# Nanobody variants against Nitrosomonas dihydroneopterin aldolase

Target, dihydroneopterin aldolase from Nitrosomonas: MDIIFLEAFRIKTLIGIYPWEKKIPQTIELNLEIGLPSKHDYLTDQIEDTLDYAQIVERIRAMLAEQHFSLLETLTENIAQMILTEFQSPWVKVNAAKLDVLDGVRKLGITIERGKRGQPHFS

Starting nanobody (VHH), numbered sequentially along the chain: QVQLQESGGGLVQPGGSLRLSCAASGSTISGNPVGWYRQAPGKQREPVAISPAGGSAVYAEPVKGRFTISRDNAQNKVYLQMNSLKPEDTAVYYCWLLRLRDRRESWGQGTQVTVSS

A model of the two together, with the target as the first chain:
């Protein structure tokens, strides 16, 4: 399975369970691995023959601007399901982290993996 | 029992500066989020500046670039430097501590800041 990846994607969003976290945006860092369907003709050099990662980035920005989550688990689940269903990806791995929120801990986050390699995801 | 005591409030002209201080006892601030909230008359208490346990401070949009939170873990104190003060900054300012071990919030009694000609 071919994988498109997005590394160190930083975005500001309201995230967390504490009252201040519902009012003041925090920067999170996303790392995504996104499966492509098993057969592609990259030699055509056509955007229609691959997954449009720029649209995925913009969709994530829109989601996090419109929806605010308390849990990183919920935030990552929503991103994963959006990619599987709206972009027809068969498999995705999503890592989301808060940066430097605990003393001595550079990143605190979650990694989830959804879908099956080589299996079409129904919409 | 956690106690937070604010000081440094007062009356100041627009464009002026104040430095608020908060002395904590009954819990260390080290390893815990600390911050400042404010409450204007007839309004809800709102966060102004938060110092996370292990990272850079975050600020409410109206105060970005004007206010700076700092902490002194050794003396168990939290500070708020307020520059370029505006009449809309007039409020009671509260020191806040979140003890992560048991998720207990603690509040000071507040200090009045009045920005007026």
């Amino acid at each position: 399975m071919d994988i498109i990846f997005l590394e160190a994607f930083r975005i500001k969003t309201l995230i967390g369970i504490y009252p201040w976290e519902k009012k003041i945006p925090q920067t999170i860092e996303l790392n995504l691995e996104i499966g492509l369907p098993s057969k592609h003709d990259y030699l055509t050099d056509q955007i229609e023959d691959t997954l449009d990662y720029a649209q995925i980035v913009e969709r994530i920005r829109a989601m996090l601007a419109e929806q605010h989550f308390s849990l990183l688990e919920t935030l990552t689940e929503n991103i994963a399901q959006m990619i599987l269903t709206e972009f027809q990806s068969p498999w995705v791995k999503v890592n989301a982290a808060k940066l430097d929120v605990l003393d001595g801990v550079r990143k605190l986050g979650i990694t989830i993996e959804r879908g099956k390699r080589g299996q079409p995801h129904f919409s | 029992q956690v106690q937070l005591q604010e000081s440094g409030g007062g009356l100041v002209q627009p464009g002026g500066s104040l430095r608020l201080s908060c002395a904590a006892s009954g819990s260390t601030i080290s390893g815990n989020p600390v911050g400042w909230y404010r409450q204007a008359p007839g309004k809800q208490r709102e966060p102004v500046a938060i110092s996370p346990a292990g990272g850079s401070a975050v600020y409410a949009e109206p105060v970005k670039g004007r206010f700076t939170i700092s902490r002194d873990n050794a003396q168990n104190k939290v500070y708020l430097q307020m520059n370029s003060l505006k009449p809309e900054d007039t409020a009671v300012y509260y020191c806040w501590l979140l003890r992560l071990r048991d998720r207990r919030e603690s509040w000071g009694q507040g200090t009045q800041v009045t920005v007026s000609s």

The structures and binding effects described here may be plausible, but all were computed and none was measured.

Mutant 1. V58→I, in CDR2 of the binder, reduced predicted binding. Neither the starting design nor the mutant could be placed on the target with confidence, so there were no reliable contacts to explain the cost of the extra carbon. The starting design remained the parent sequence.

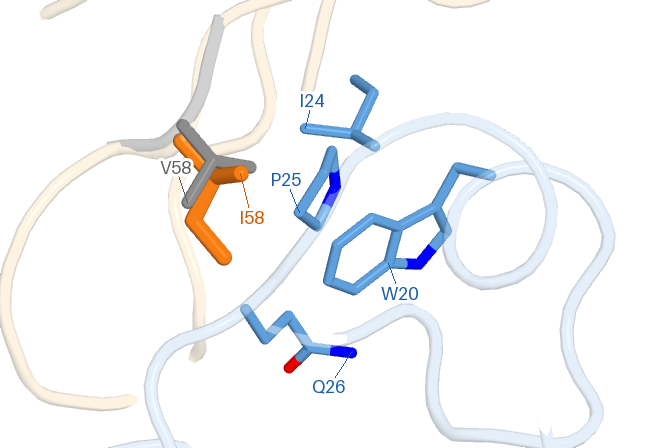
V58→I near target W20, I24, P25 and Q26, with the old side chain in gray, the new one in orange and target residues in blue. In every panel, a dashed line is a polar contact in that particular model; a bond that most other predictions lack is treated as absent in the text.

Mutant 2. With G31→S, in CDR1, predicted binding was improved. The nanobody now settled into a credible pose, although its S31 only grazed target D103. So faint a contact hardly explains the gain, and one possibility is that replacing a flexible glycine steadied the loop. This mutant became the parent sequence.

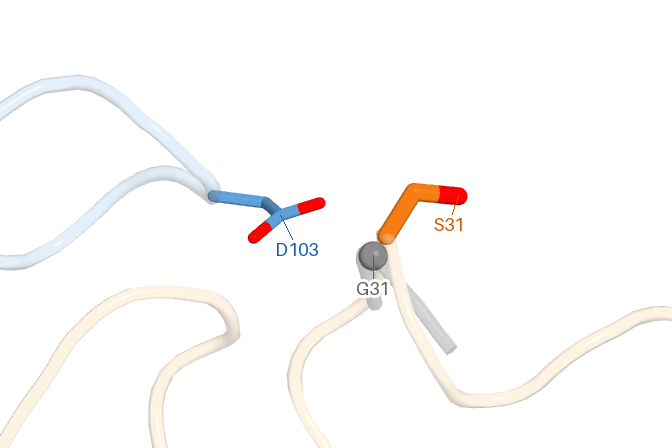
G31→S shown with target D103.

Mutant 3. V58→S, in CDR2, reduced predicted binding. In the parent sequence, binder V58 rested against target W20 and I24, whereas the serine mutant had no dependable pose. A small polar side chain was probably a poor partner for those two hydrophobic residues. Valine was kept.

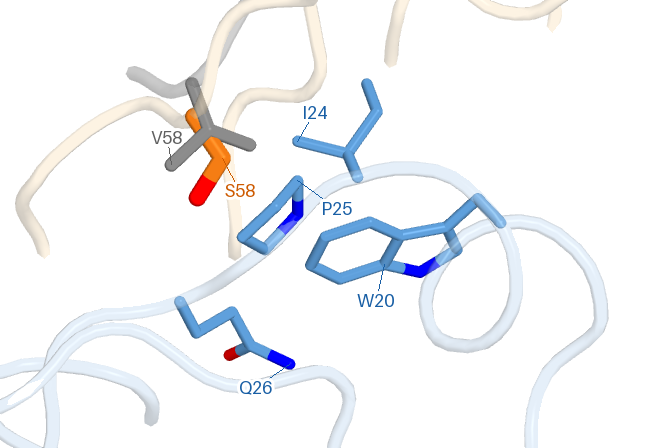
V58→S shown with target W20, I24, P25 and Q26.

Mutant 4. Predicted binding was reduced by V58→F. The valine's contacts with target W20 and I24 gave way to an uncertain pose, leaving no way to tell what the ring did. Hydrophobic character alone was evidently not enough in this parent sequence, and the swap was dropped.

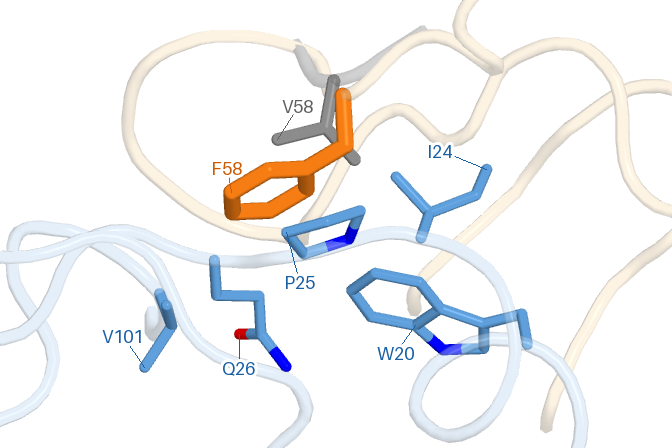
V58→F shown with target W20, I24, P25, Q26 and V101.

Mutant 5. P52→M, in CDR2, greatly improved predicted binding. The proline had contacted only target V101, while the methionine reached both V101 and W20. Its long, flexible, nonpolar side chain plausibly filled the space between them, and removing proline may also have let the loop adjust. Binder S56 now lay against target D100 and formed a main-chain hydrogen bond with it, although binder A53 lost touch with target L102. The new parent sequence was G31→S/P52→M.

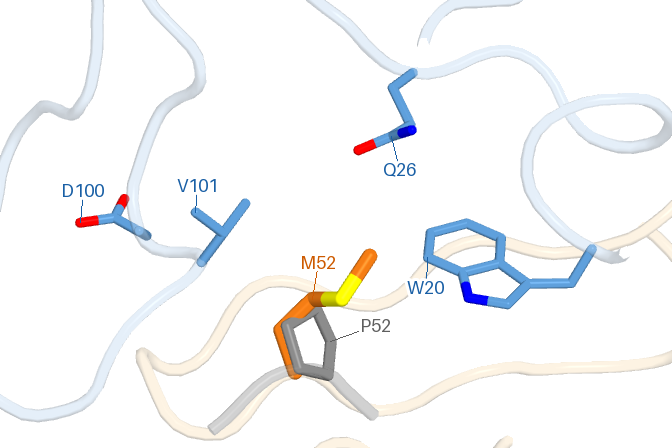
P52→M shown with target W20, Q26, D100 and V101.

Mutant 6. M52→F reduced predicted binding. Phenylalanine met the same target residues as methionine, W20 and V101, and binder S56 even gained hydrogen bonds to the backbone of target L99 and D100. These contacts do not account for the loss, though a rigid ring may have fitted the space less comfortably than a chain that can bend. Methionine stayed.

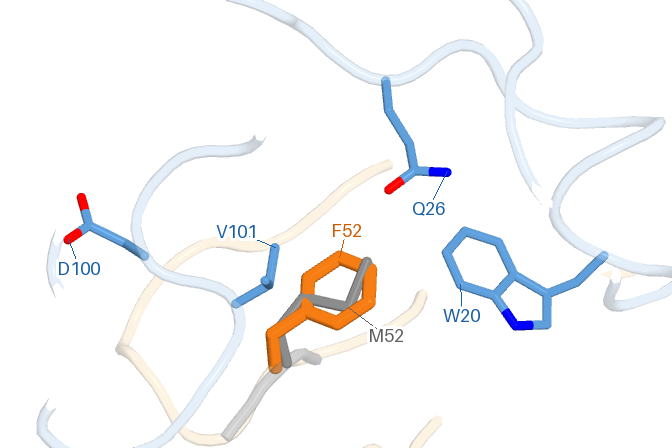
M52→F shown with target W20, Q26, D100 and V101.

Mutant 7. After L98→R, in CDR3, predicted binding was sharply reduced. Binder L98 had leaned on target Y18, and with arginine the complex could no longer be modelled reliably. A long, charged side chain was probably ill suited to a spot where a compact nonpolar one had met the aromatic ring. The swap was discarded.

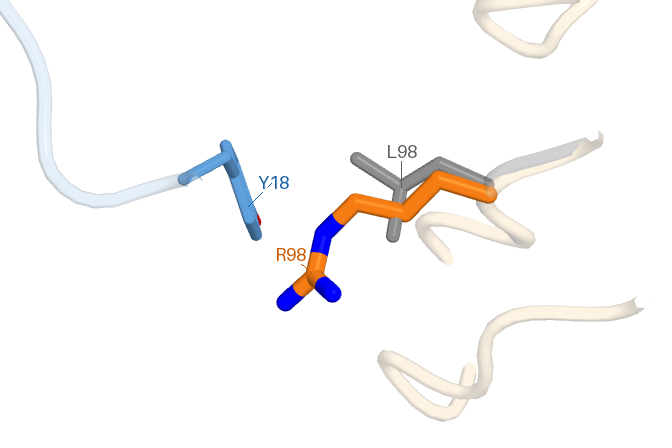
L98→R, with the mutant laid onto the pose of the parent sequence, shown with target Y18.

Mutant 8. G54→R, in CDR2, reduced predicted binding. The glycine had only skimmed the target loop from D100 to D103. Arginine formed a salt bridge and a main-chain hydrogen bond with target D100, and lay against D100, L102, D103 and R106. Binder S31 also gained packing and a hydrogen bond with target D103, while binder A53 shifted from D103 to L102.

In exchange, binder M52 lost its contact with target V101, and binder G55 lost its main-chain hydrogen bond with target D100. The new interactions seem to have displaced more useful ones, and bringing a positive charge near target R106 may have added to the cost. Glycine was retained.

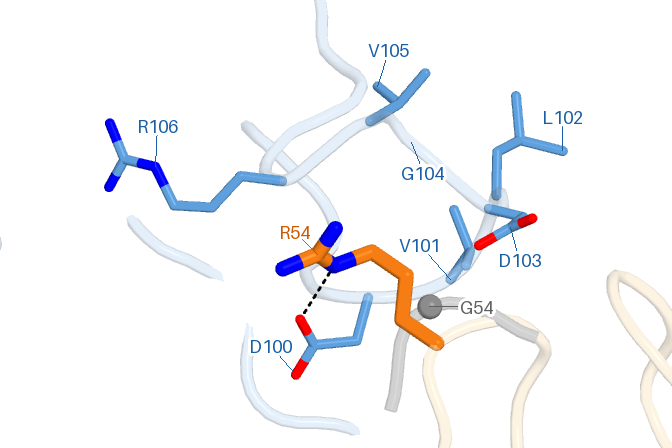
G54→R shown with the target stretch from D100 to R106.

Mutant 9. V58→I, now made with M52 in place, greatly reduced predicted binding. Isoleucine contacted target W20 and I24 just as valine had, but binder framework residue A60 came away from I24. The altered shape may have nudged this edge of the nanobody off the target, although that one lost contact is a thin explanation for so large a drop. The parent sequence stood.

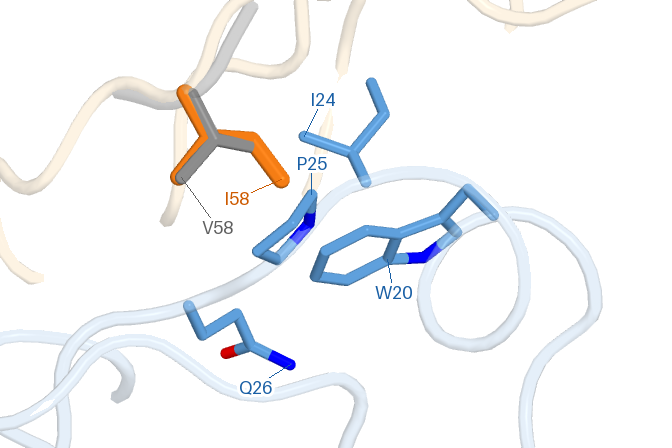
V58→I shown with target W20, I24, P25 and Q26.

Mutant 10. R103→E, in CDR3, left predicted binding essentially unchanged. Binder R103 had rested on target Y18, and the glutamate hydrogen-bonded to that tyrosine instead. One interaction apparently compensated for the other, which suggests that the sign of the charge mattered little here. The swap was not carried forward.

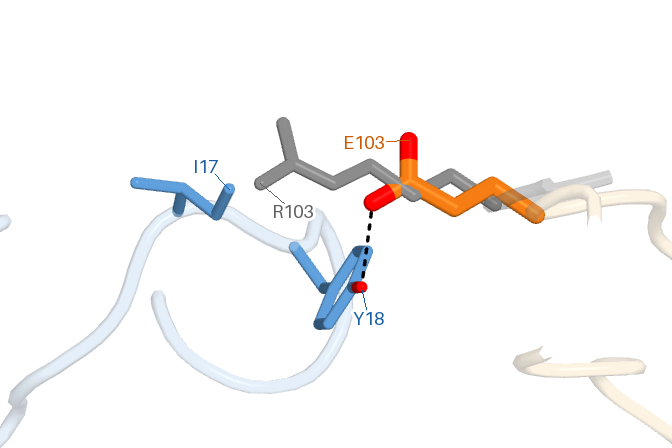
Binder R103→E shown with target I17 and Y18.

Mutant 11. Predicted binding was about the same with Y59→W, in CDR2. Tyrosine and tryptophan each only brushed target I24, so the larger ring seemingly had little to engage. Binder S56 gained a hydrogen bond to the backbone of target D100, with no evident benefit. Tyrosine was kept.

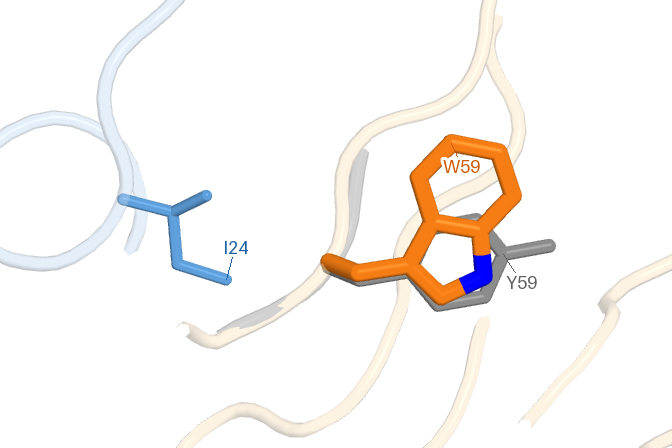
Y59→W shown with target I24.

Mutant 12. V58→F, this time on the G31→S/P52→M parent sequence, improved predicted binding. Valine had touched target W20 and I24, whereas phenylalanine kept W20 and traded I24 for Q26, on a target strand. Binder S56 also gained hydrogen bonds to the backbone of target L99 and D100. Those bonds had appeared in mutant 6 without a net gain, so the fit of the ring probably contributed.

The same swap had been unfavorable in mutant 4, and the two backgrounds differed only by P52→M. Methionine may have secured the CDR2 arrangement that the ring needed. The parent sequence became G31→S/P52→M/V58→F.

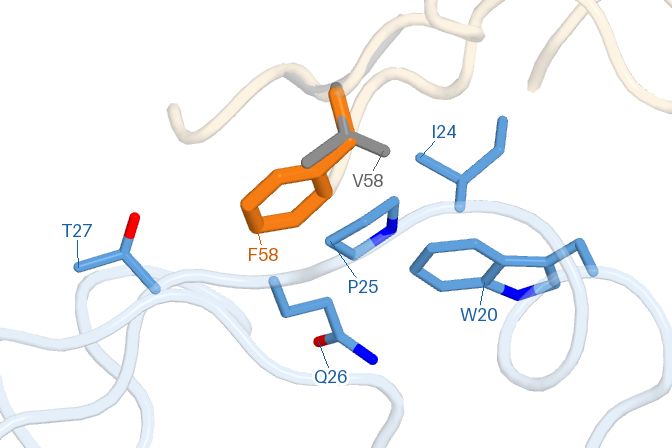
V58→F shown with target W20, I24, P25, Q26 and T27.

Mutant 13. S56→Y, in CDR2, reduced predicted binding by a wide margin. Tyrosine preserved the main-chain hydrogen bond and the packing with target D100, but lost the serine's side-chain hydrogen bonds to the backbone of target L99 and D100. Binder A60 also parted from target I24. Serine holds its hydroxyl close to its own main chain, while tyrosine carries it at the far end of a bulky ring, probably beyond the reach of those partners. Serine stayed.

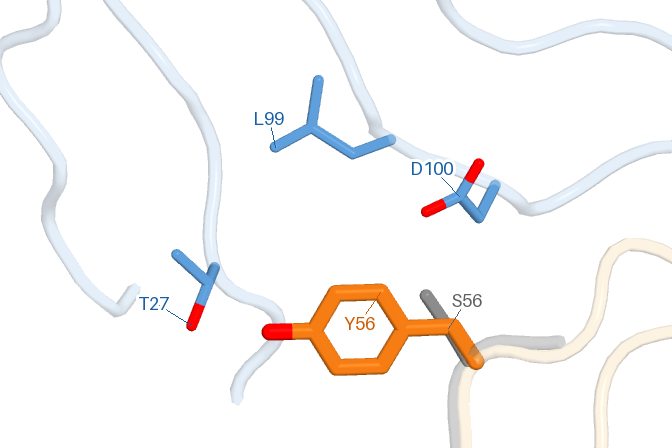
S56→Y shown with target T27, L99 and D100.

Mutant 14. With L98→W, in CDR3, predicted binding was reduced. Leucine had met only target Y18, while tryptophan spread across Y18, P19 and W20. However, binder P47 and F58 both lost contact with target W20, F58 turned to target I24 and V101, and binder A60 left I24. The large ring appears to have crowded W20 at the expense of its existing partners, and the swap was not adopted.

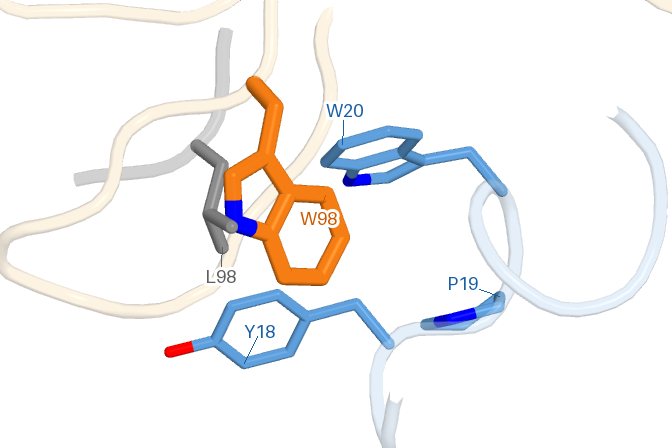
L98→W shown with target Y18, P19 and W20.

Mutant 15. I50→L, in CDR2, strongly reduced predicted binding. Both isomers sat against target W20, and the only contact lost was between binder A60 and target I24. Moving the side chain's branch point may have changed how the nanobody seated around W20, but the contacts leave the size of the effect unexplained. Isoleucine was retained.

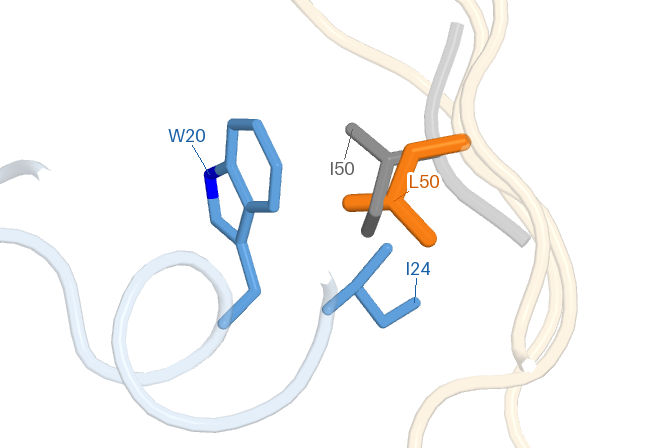
I50→L shown with target W20 and I24.

Mutant 16. Y59→W, now next to F58, left predicted binding effectively unchanged. Either ring again made only glancing contact with target I24, consistent with a position at the margin of the interface. The parent sequence was kept.

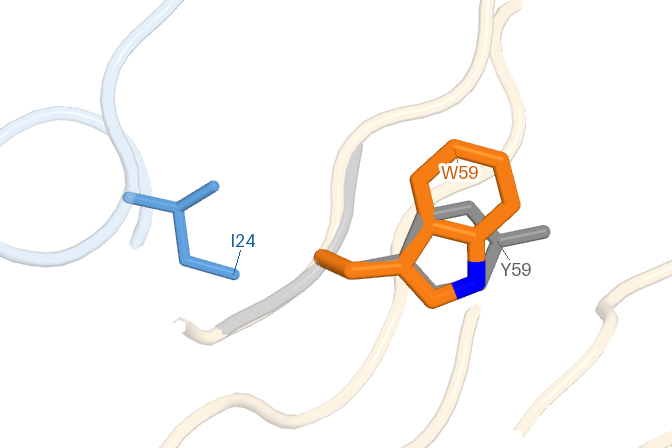
Y59→W shown with target I24.

The best design overall was mutant 12, G31→S/P52→M/V58→F. Its predicted binding was greatly improved over the start, and its interface was modelled with confidence.

Final sequence: QVQLQESGGGLVQPGGSLRLSCAASGSTISSNPVGWYRQAPGKQREPVAISMAGGSAFYAEPVKGRFTISRDNAQNKVYLQMNSLKPEDTAVYYCWLLRLRDRRESWGQGTQVTVSS

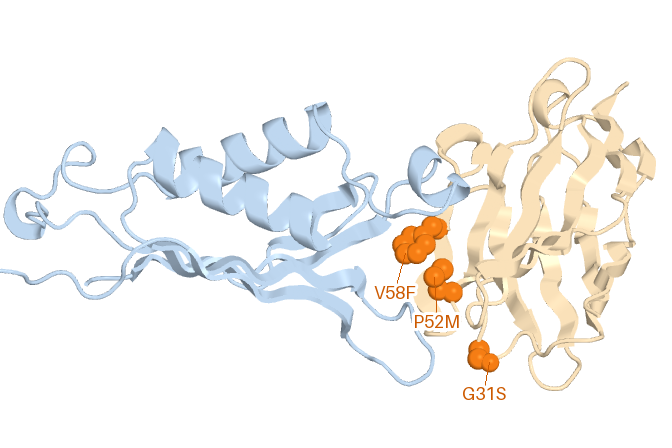
The whole final complex, with the target in pale blue, the binder in pale orange and the side chains that differ from the start as orange spheres.

The predictions favored a closely fitted nonpolar surface around target W20, a helix residue contacted by binder P47, I50, M52, F58 and W96. The preferred side chains were isoleucine at 50, a flexible methionine at 52 that also reached target V101, and, once that methionine was present, phenylalanine at 58. In the framework, binder P47 also met target K23 and I24, and binder A60 met I24. Every mutant that lost the A60 contact had reduced predicted binding, although A60 itself was never swapped.

Along target L99 and D100, the predictions favored small CDR2 residues that allowed backbone hydrogen bonding. Binder G55 and S56 made those bonds, with glycine preferred to arginine at 54 and serine to tyrosine at 56. At target Y18, a medium-sized nonpolar leucine suited binder position 98 best of those tried. Serine was preferred to glycine at binder position 31, despite little direct contact. Binder positions 59 and 103 tolerated the swaps tested, and binder K64 sat near the like-charged target K12, a possible repulsion that went untested.

The modelled outcomes argued against charge or extra bulk at binder position 98, bulky residues at 54 and 56, a phenylalanine ring at 52, leucine at 50, and serine or isoleucine at 58. Added contacts, even a salt bridge, did not help predicted binding when they came at the cost of the existing fit to target W20, V101 or the D100 backbone.